# Fitting a nanobody to ribosomal protein uS10

The surface this nanobody covers has three parts: a strand where acidic and hydrophobic side chains alternate, a helix beside it, and a proline-containing loop joining them. It belongs to the target, the eukaryotic small ribosomal subunit protein uS10.

Target sequence: MDKPQKTSTEEAPVHRIRITLTSKNVKSLEKVCGDLIKSAKDKKLKVKGPVRLPTKVLRITTRKTPCGEGSKTWDRFQMRIHKRLIDLHSSSEVVKQITSIPIEPGVEVEVTIADAS

Starting nanobody: QVQLVESGGGLVQAGGSLRLSCAASGRTFSIYTMGWFRQAPGKEREIVGAINWRRGSTYYADSVRGRVTISRDYAQNTVYLQMNSLKPEDTAVYYCAALNFYLGNLARMGDFVHYWGQGTQVTVSS

Here is the predicted structure of the unmutated complex.
Amino acid sequence: MDKPQKTSTEEAPVHRIRITLTSKNVKSLEKVCGDLIKSAKDKKLKVKGPVRLPTKVLRITTRKTPCGEGSKTWDRFQMRIHKRLIDLHSSSEVVKQITSIPIEPGVEVEVTIADAS
Amino acid sequence: QVQLVESGGGLVQAGGSLRLSCAASGRTFSIYTMGWFRQAPGKEREIVGAINWRRGSTYYADSVRGRVTISRDYAQNTVYLQMNSLKPEDTAVYYCAALNFYLGNLARMGDFVHYWGQGTQVTVSS
């Protein structure tokens, strides 16, 4: 007697979907997150997030001029890259629908599907 | 909106080569994944290959592996499909496609496509 052959492909096309958003502009990032979550809730999806992930900070320090005094002579340039995470369980068709919203320039979106590895 | 326009299709002899182009226009800053699909008469549309726009990772379907290469030109917002060793079975309408996001598994791109091109006919004579 063979063991049961049930797999995820037998039951339904619902997947565990992770949406990762990154941007240098926190206001744009929050707006897109809000729009995606609203769209997902309009589709009756259970949504977890947005989760704030650690902000990546990029720094460049240069010298302004040669200086023999005790005055400060460095310039510092800093950029912050903000990251958010949204989890949901959905079919690919519904994900396509919720991601059809206008996404502001400067916001990168990545979709990861857990069930098909 | 984004518009995708394919070009480069035509008639070619078996064993020959052809390069397709897909030019993107409009809100192209929102494109993160591009790919090529084809539909032969009487068959379902199938993926040929895909590329993550800035990351450069690629996927190719088993039916064309080793015979096709996808490349991109950032300055012209254009993706290319180089096809070599063409067979009569490669005869199809070829479509360019794009997504508003990076996709972790490019083989699944067809489930998520936001923008389709109009298609360009490729005919491979024996």

The structures here are computed, so every effect on binding is a prediction rather than a measurement. Residues are numbered sequentially along each chain, not by an antibody scheme.

At the start, the binder's third binding loop, CDR3, pairs its backbone with target V109 and V111 and reaches across to the helix. CDR1 lies near target P105, and CDR2 meets target E110. Each round makes replacements in the reference, meaning the best binder so far.

## 1. What do Y102→H and V113→D do in CDR3?

They are predicted to diminish binding sharply, so the reference stands. Binder Y102 normally rests against target E108 and E110 while pairing with the strand, and binder V113 only grazes target K96. The variant cannot be placed reliably on the target, which leaves the cause open.

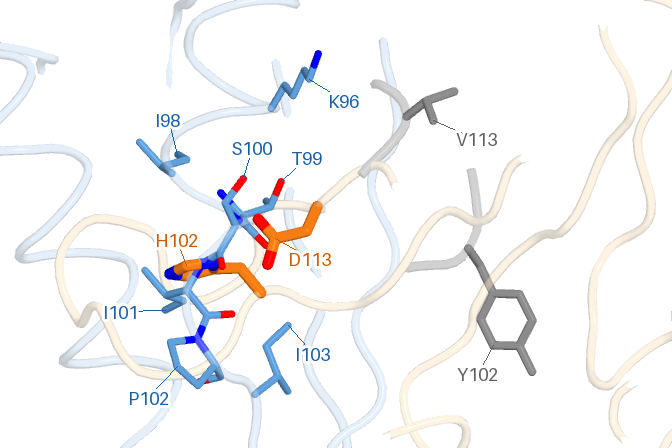
Y102→H and V113→D overlaid on the reference pose near target K96, T99 and S100, with old side chains gray, new ones orange and target residues blue. Here and below, any dashes link polar atoms that lie close in one sampled model; the text counts only contacts that most of the models share.

## 2. How does the binder fare with R55→L and F112→N?

A steep drop in binding is predicted, and the pair is discarded. In the reference, R55 of CDR2 forms a salt bridge with target E110, and F112 of CDR3 nestles against target S92, V95 and I113. No dependable pose emerges, but losing either the charge or the hydrophobic ring could be costly.

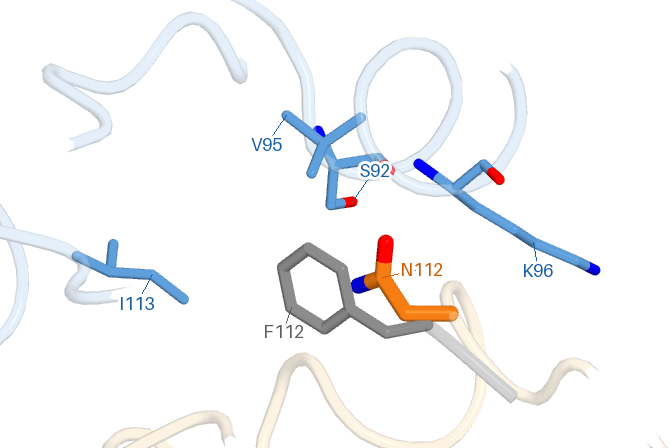
F112→N overlaid on the reference pose beside target S92, V95, K96 and I113.

## 3. What follows from G104→L and F112→G in CDR3?

Binding is predicted to diminish, and neither is kept. Binder L104 preserves the backbone hydrogen bond to target V111, but G112, lacking a side chain, gives up the packing on target S92, V95 and I113. Binder Y32 also loses its bond to target V107. New contacts from binder N105 apparently cannot compensate.

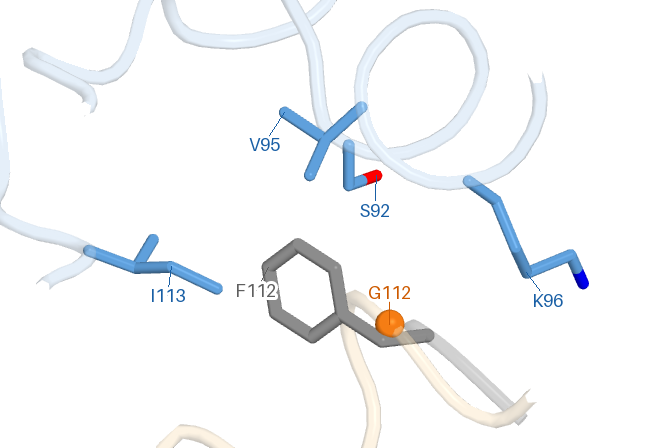
F112→G with target S92, V95, K96 and I113.

## 4. What about Y102→W with L103→D?

These CDR3 replacements are predicted to diminish binding greatly and are dropped. The original residues lie along the target strand, with binder L103 against target V111. The variant's placement is uncertain, so a crowded ring or a charge beside valine are only possible explanations.

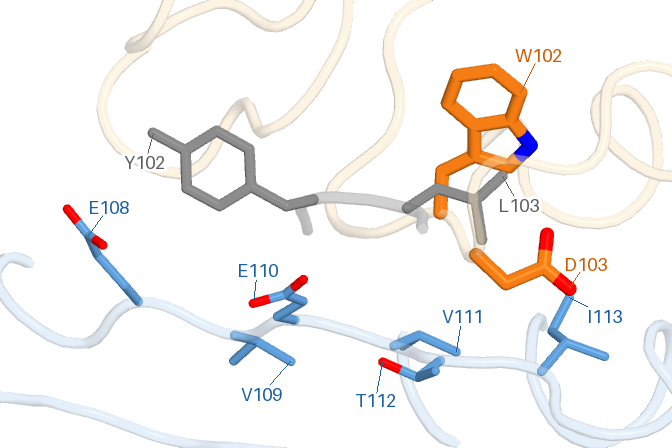
Y102→W and L103→D overlaid on the reference pose along target E108 to I113.

## 5. How do R27→I and Y32→R in CDR1 affect binding?

They are predicted to boost it, and both enter the reference. Binder I27 meets target P102, where arginine had no lasting contact. Binder R32 keeps the hydrogen bond to the target V107 backbone but loses tyrosine's packing on target E108. Added hydrophobic contact and positive charge near an acidic surface may each help.

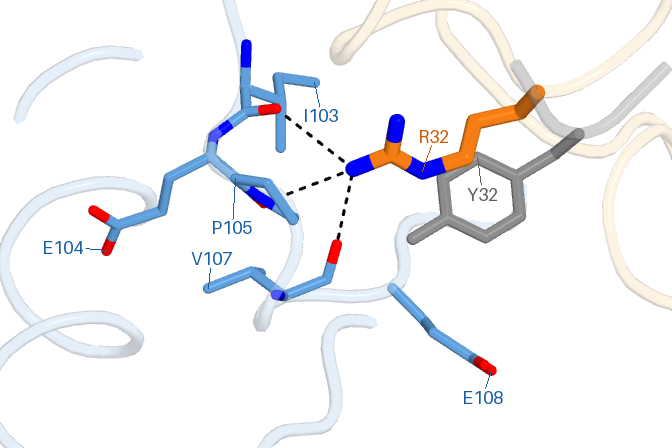
Y32→R with target I103, E104, P105, V107 and E108.

## 6. What happens with R108→I and F112→L in CDR3?

Predicted binding diminishes, so the reference is retained. Binder position 108 goes from glancing contact to none that persists. Binder L112 still reaches target S92 and V95 but misses I113, and binder L103 slips off target V111. Leucine may fill this patch less well than a flat aromatic ring.

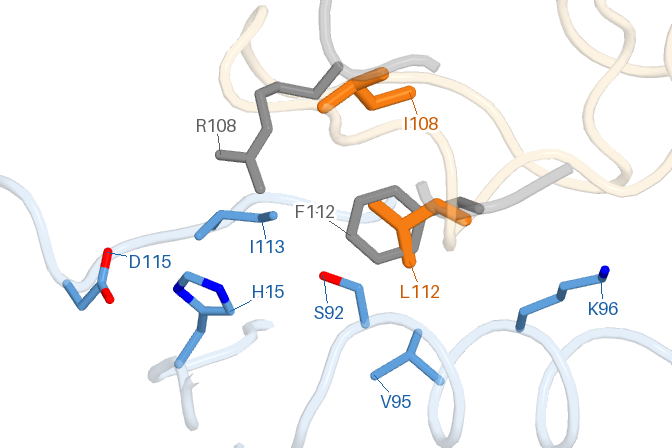
R108→I and F112→L near target H15, S92, V95 and I113.

## 7. What do F101→M and L103→V bring to CDR3?

Binding is predicted to stay about level, and they are not adopted. Binder M101 covers target T99, V109 and V111 as phenylalanine does, suggesting that a flexible hydrophobic chain can serve here. The shorter binder V103 only brushes target V111, while binder F112 gains contact with it.

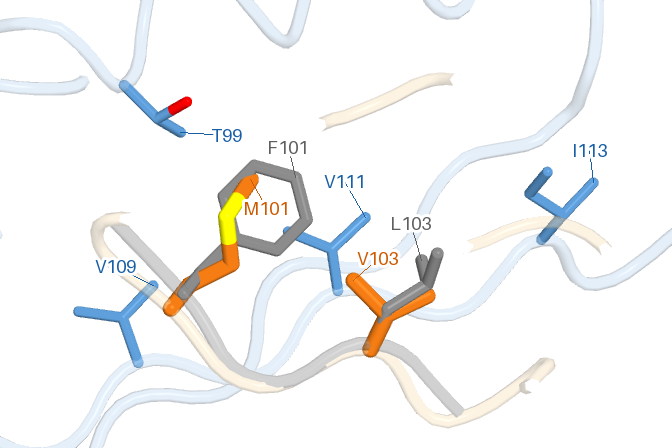
F101→M and L103→V with target T99, V109, V111 and I113.

## 8. Where do Y102→R and R108→W lead?

This CDR3 pair is predicted to boost binding and is carried forward. Binder R102 keeps the backbone pairing and adds salt bridges to target E108 and E110, which project from the same face of the strand. Binder W108 lies against target H15, I113 and A116, where arginine only skimmed the surface. Either charge matching or broader packing could account for the gain.

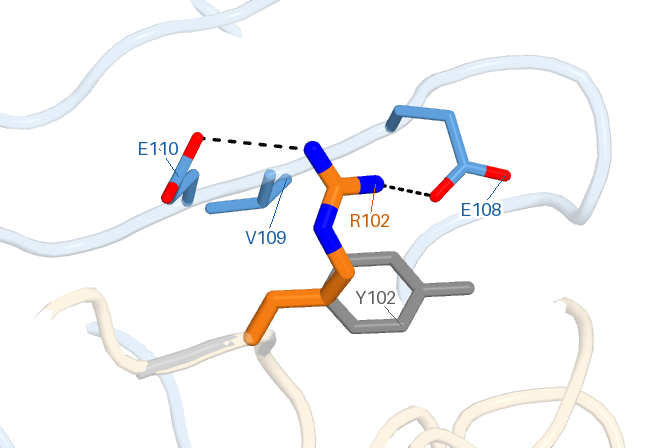
Y102→R beside target E108, V109 and E110.

## 9. What if F29→S in CDR1 accompanies R102→Y?

The combination is predicted to diminish binding and is set aside. Binder F29 covers the target loop from P102 to P105, whereas serine finds no stable contact. Tyrosine at binder 102 retains the strand pairing but forfeits the salt bridges. Both losses plausibly matter.

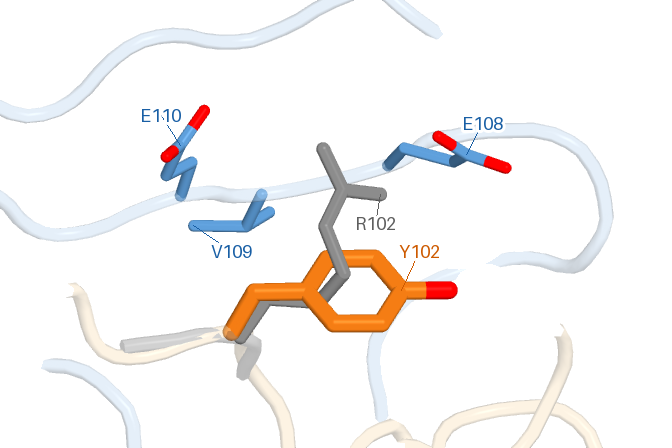
R102→Y beside target E108, V109 and E110.

## 10. How does restoring tyrosines through R32→Y and R102→Y play out?

Binding is expected to diminish, so both arginines stay. In the current reference, binder R32 bonds to the backbone of target I103, E104 and V107 and forms a salt bridge with E108; tyrosine keeps only the V107 bond. The salt bridges from binder R102 also vanish. Binder R55 picks up target E110, seemingly too little to make up the difference.

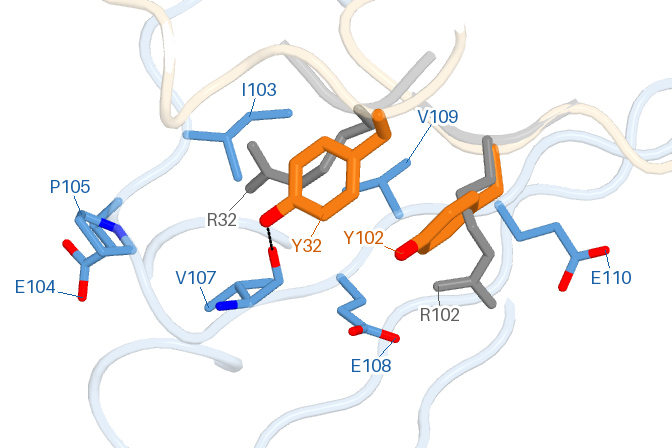
R32→Y and R102→Y with target I103, E104, V107, E108 and E110.

## 11. What is the effect of R32→L with F112→L?

They are predicted to diminish binding severely and are rejected. Binder L32 touches target E108 but its side chain offers neither hydrogen bonds nor charge. Binder L112 this time retains target S92, V95 and I113. The lost polar contacts are a likely contributor, although binder L103 and W108 lose packing too.

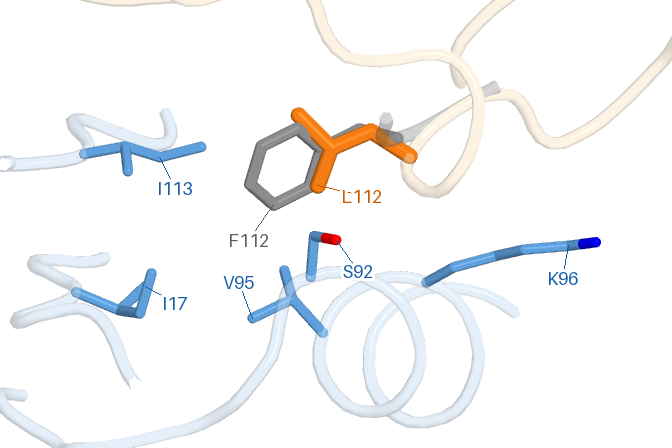
F112→L among target I17, S92, V95, K96 and I113.

## 12. What comes of S30→M in CDR1 and G104→P in CDR3?

A boost in binding is predicted, making this the new reference. Binder M30 trades a hydrogen bond to the target I103 backbone for packing on P102 and I103. Binder P104, with no amide hydrogen to donate, gives up the bond to target V111 and rests on E110 and T112. The added packing may outweigh those bonds, and proline may also stiffen CDR3.

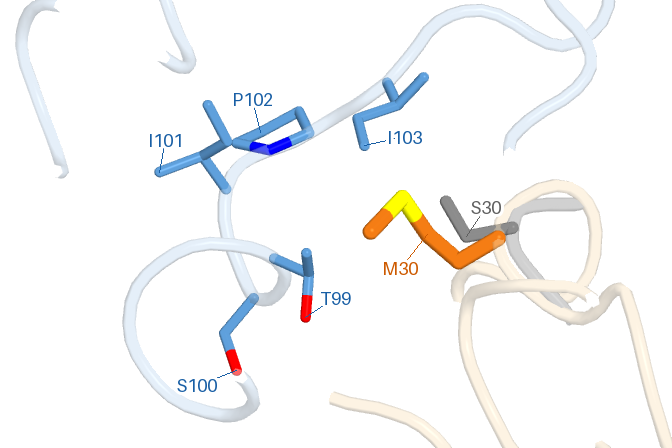
S30→M beside target T99 to I103.

## 13. How does binding respond to I27→R and D111→T?

It is predicted to remain much the same, and the reference holds. Binder I27 by now has no persistent contact, and arginine merely grazes target P102. In CDR3, T111 loses the backbone hydrogen bond to target S92. Gains elsewhere, including a salt bridge from binder R102 to target E108, may offset that.

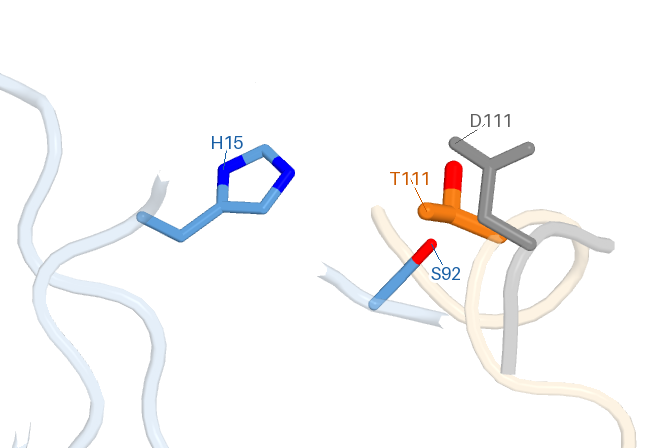
D111→T with target H15 and S92.

## 14. What do the isoleucines in M30→I and M109→I do?

Together they are predicted to diminish binding, so the methionines remain. Binder I30 keeps target P102 but loses I103, perhaps because a branched chain has less reach. Position 109 in CDR3 makes no regular target contact either way, so contacts cannot explain any part it plays.

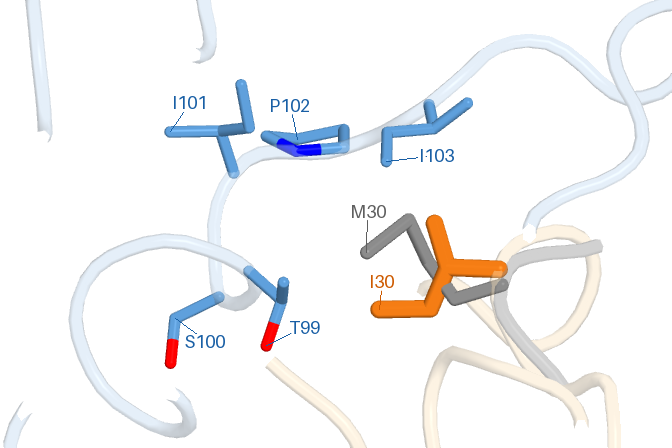
M30→I beside target T99 to I103.

## 15. How about R32→W with H114→S?

These replacements are predicted to diminish binding and are left behind. Binder W32 leans on target E108 in place of arginine's bonds to the E104 and V107 backbone. In CDR3, H114 packs against and hydrogen-bonds to target K96 and T99, while serine scarcely reaches K96. The hold on both loop and helix appears looser.

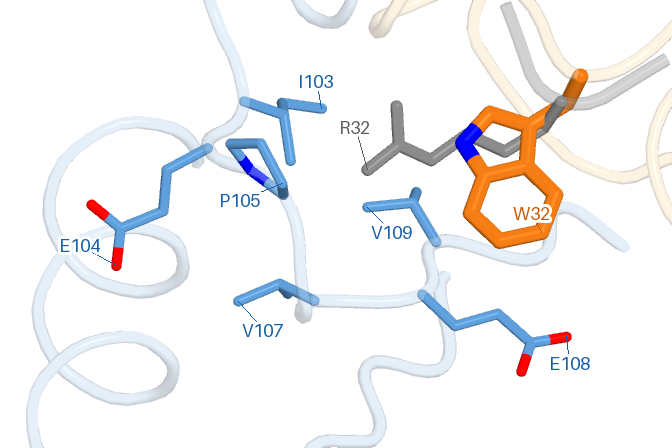
R32→W with target E104, P105, V107 and E108.

## 16. What happens when F101→Y and F112→Y add hydroxyls to CDR3?

Predicted binding diminishes sharply, and the phenylalanines stay. Binder Y101 loses target V95, binder Y112 loses target I17, and binder D111 no longer bonds to target S92. A hydroxyl is costly to bury without a partner, which may make these hydrophobic sites less welcoming to tyrosine.

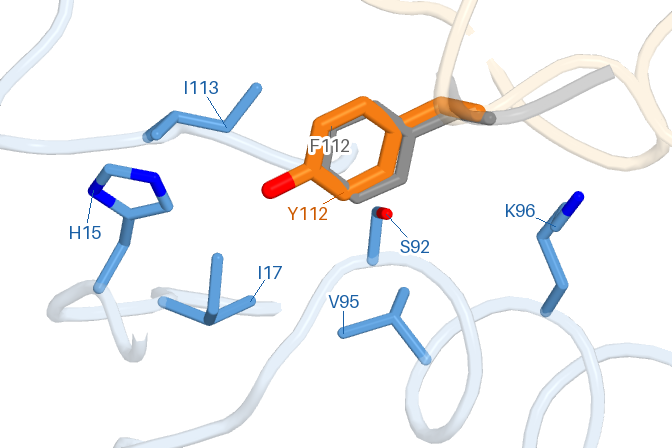
F112→Y among target H15, I17, S92, V95 and I113.

## 17. What results from R32→N and R102→S?

The pair is predicted to diminish binding greatly and is not retained. Binder N32, though polar, seems too short to reach the target backbone as arginine does. Binder S102 still pairs with target V109 and V111 but loses the salt bridge to E110. Binder F101 and F112 also shed some packing.

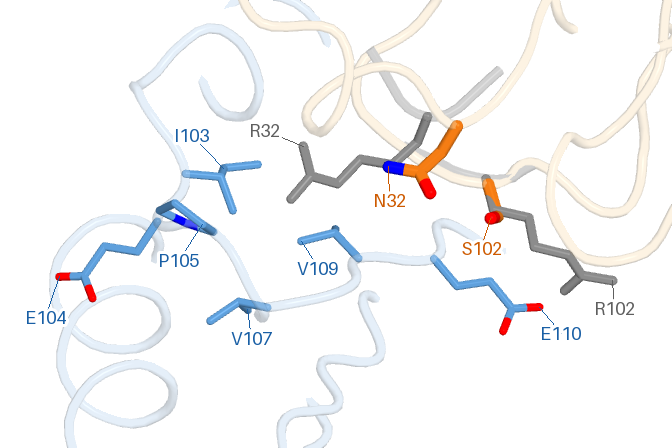
R32→N and R102→S with target E104, V107, V109 and E110.

## 18. How does R54→L in CDR2 combine with F101→Y?

Binding is predicted to be essentially unchanged, so the reference stays. Binder L54 loses the salt bridge to target E108, but neighboring R55 takes it over. Binder Y101 again loses target V95. Its tolerance here suggests that F112→Y drives the drop in round 16, although neither tyrosine is tested alone.

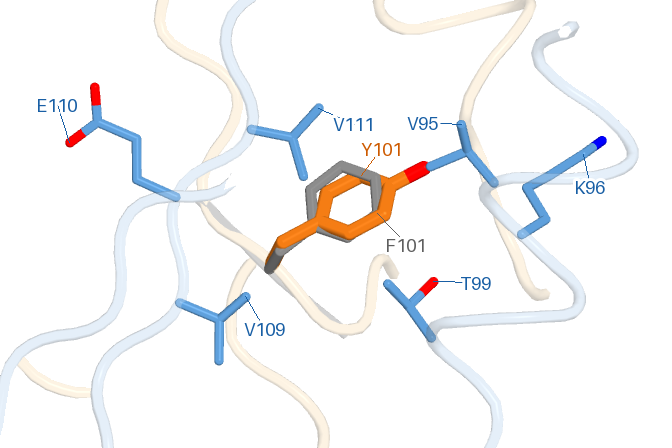
F101→Y with target V95, T99, V109 and V111.

## What this target asks of a binder

The best design carries R27→I, S30→M, Y32→R, Y102→R, G104→P and R108→W, from rounds 5, 8 and 12. It is predicted to bind far better than the starting nanobody, with a confidently modeled interface.

Final nanobody: QVQLVESGGGLVQAGGSLRLSCAASGITFMIRTMGWFRQAPGKEREIVGAINWRRGSTYYADSVRGRVTISRDYAQNTVYLQMNSLKPEDTAVYYCAALNFRLPNLAWMGDFVHYWGQGTQVTVSS

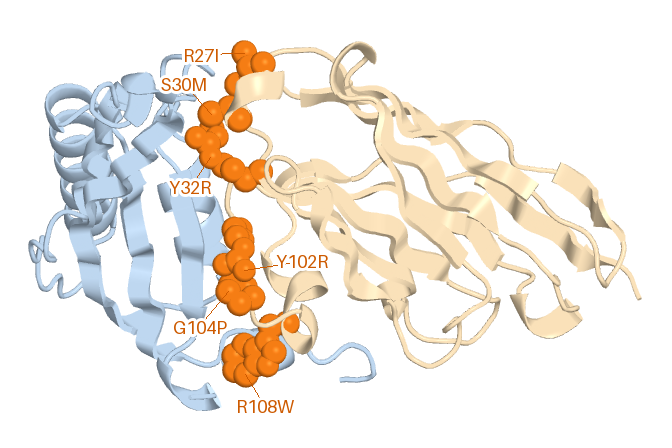
The whole final complex, with the target pale blue, the binder pale orange and side chains that differ from the start as orange spheres.

Because replacements come in pairs, preferences at single positions are inferences. The predictions favor a CDR3 backbone paired with target V109 and V111, supported by long, positive side chains: binder R102 over the strand's glutamates, and binder R32 donating hydrogen bonds to the target loop's backbone.

Around these they favor hydrophobic coverage. Binder F29 and M30 cover the loop, P104 sits on the strand, W108 meets target H15 and I113, and F112 fills the patch between helix and strands. Binder H114 adds polar contacts with the helix. Binder positions 27, 54 and 111 look more forgiving, and 101 appears to accept other large, mostly nonpolar side chains.

The predictions argue against uncharged residues at binder 32 and 102, small polar ones at 29 and 114, and aspartate at 103 or 113, though that last evidence is thin. They also consistently disfavor variants that trade binder F112 for something smaller or more polar.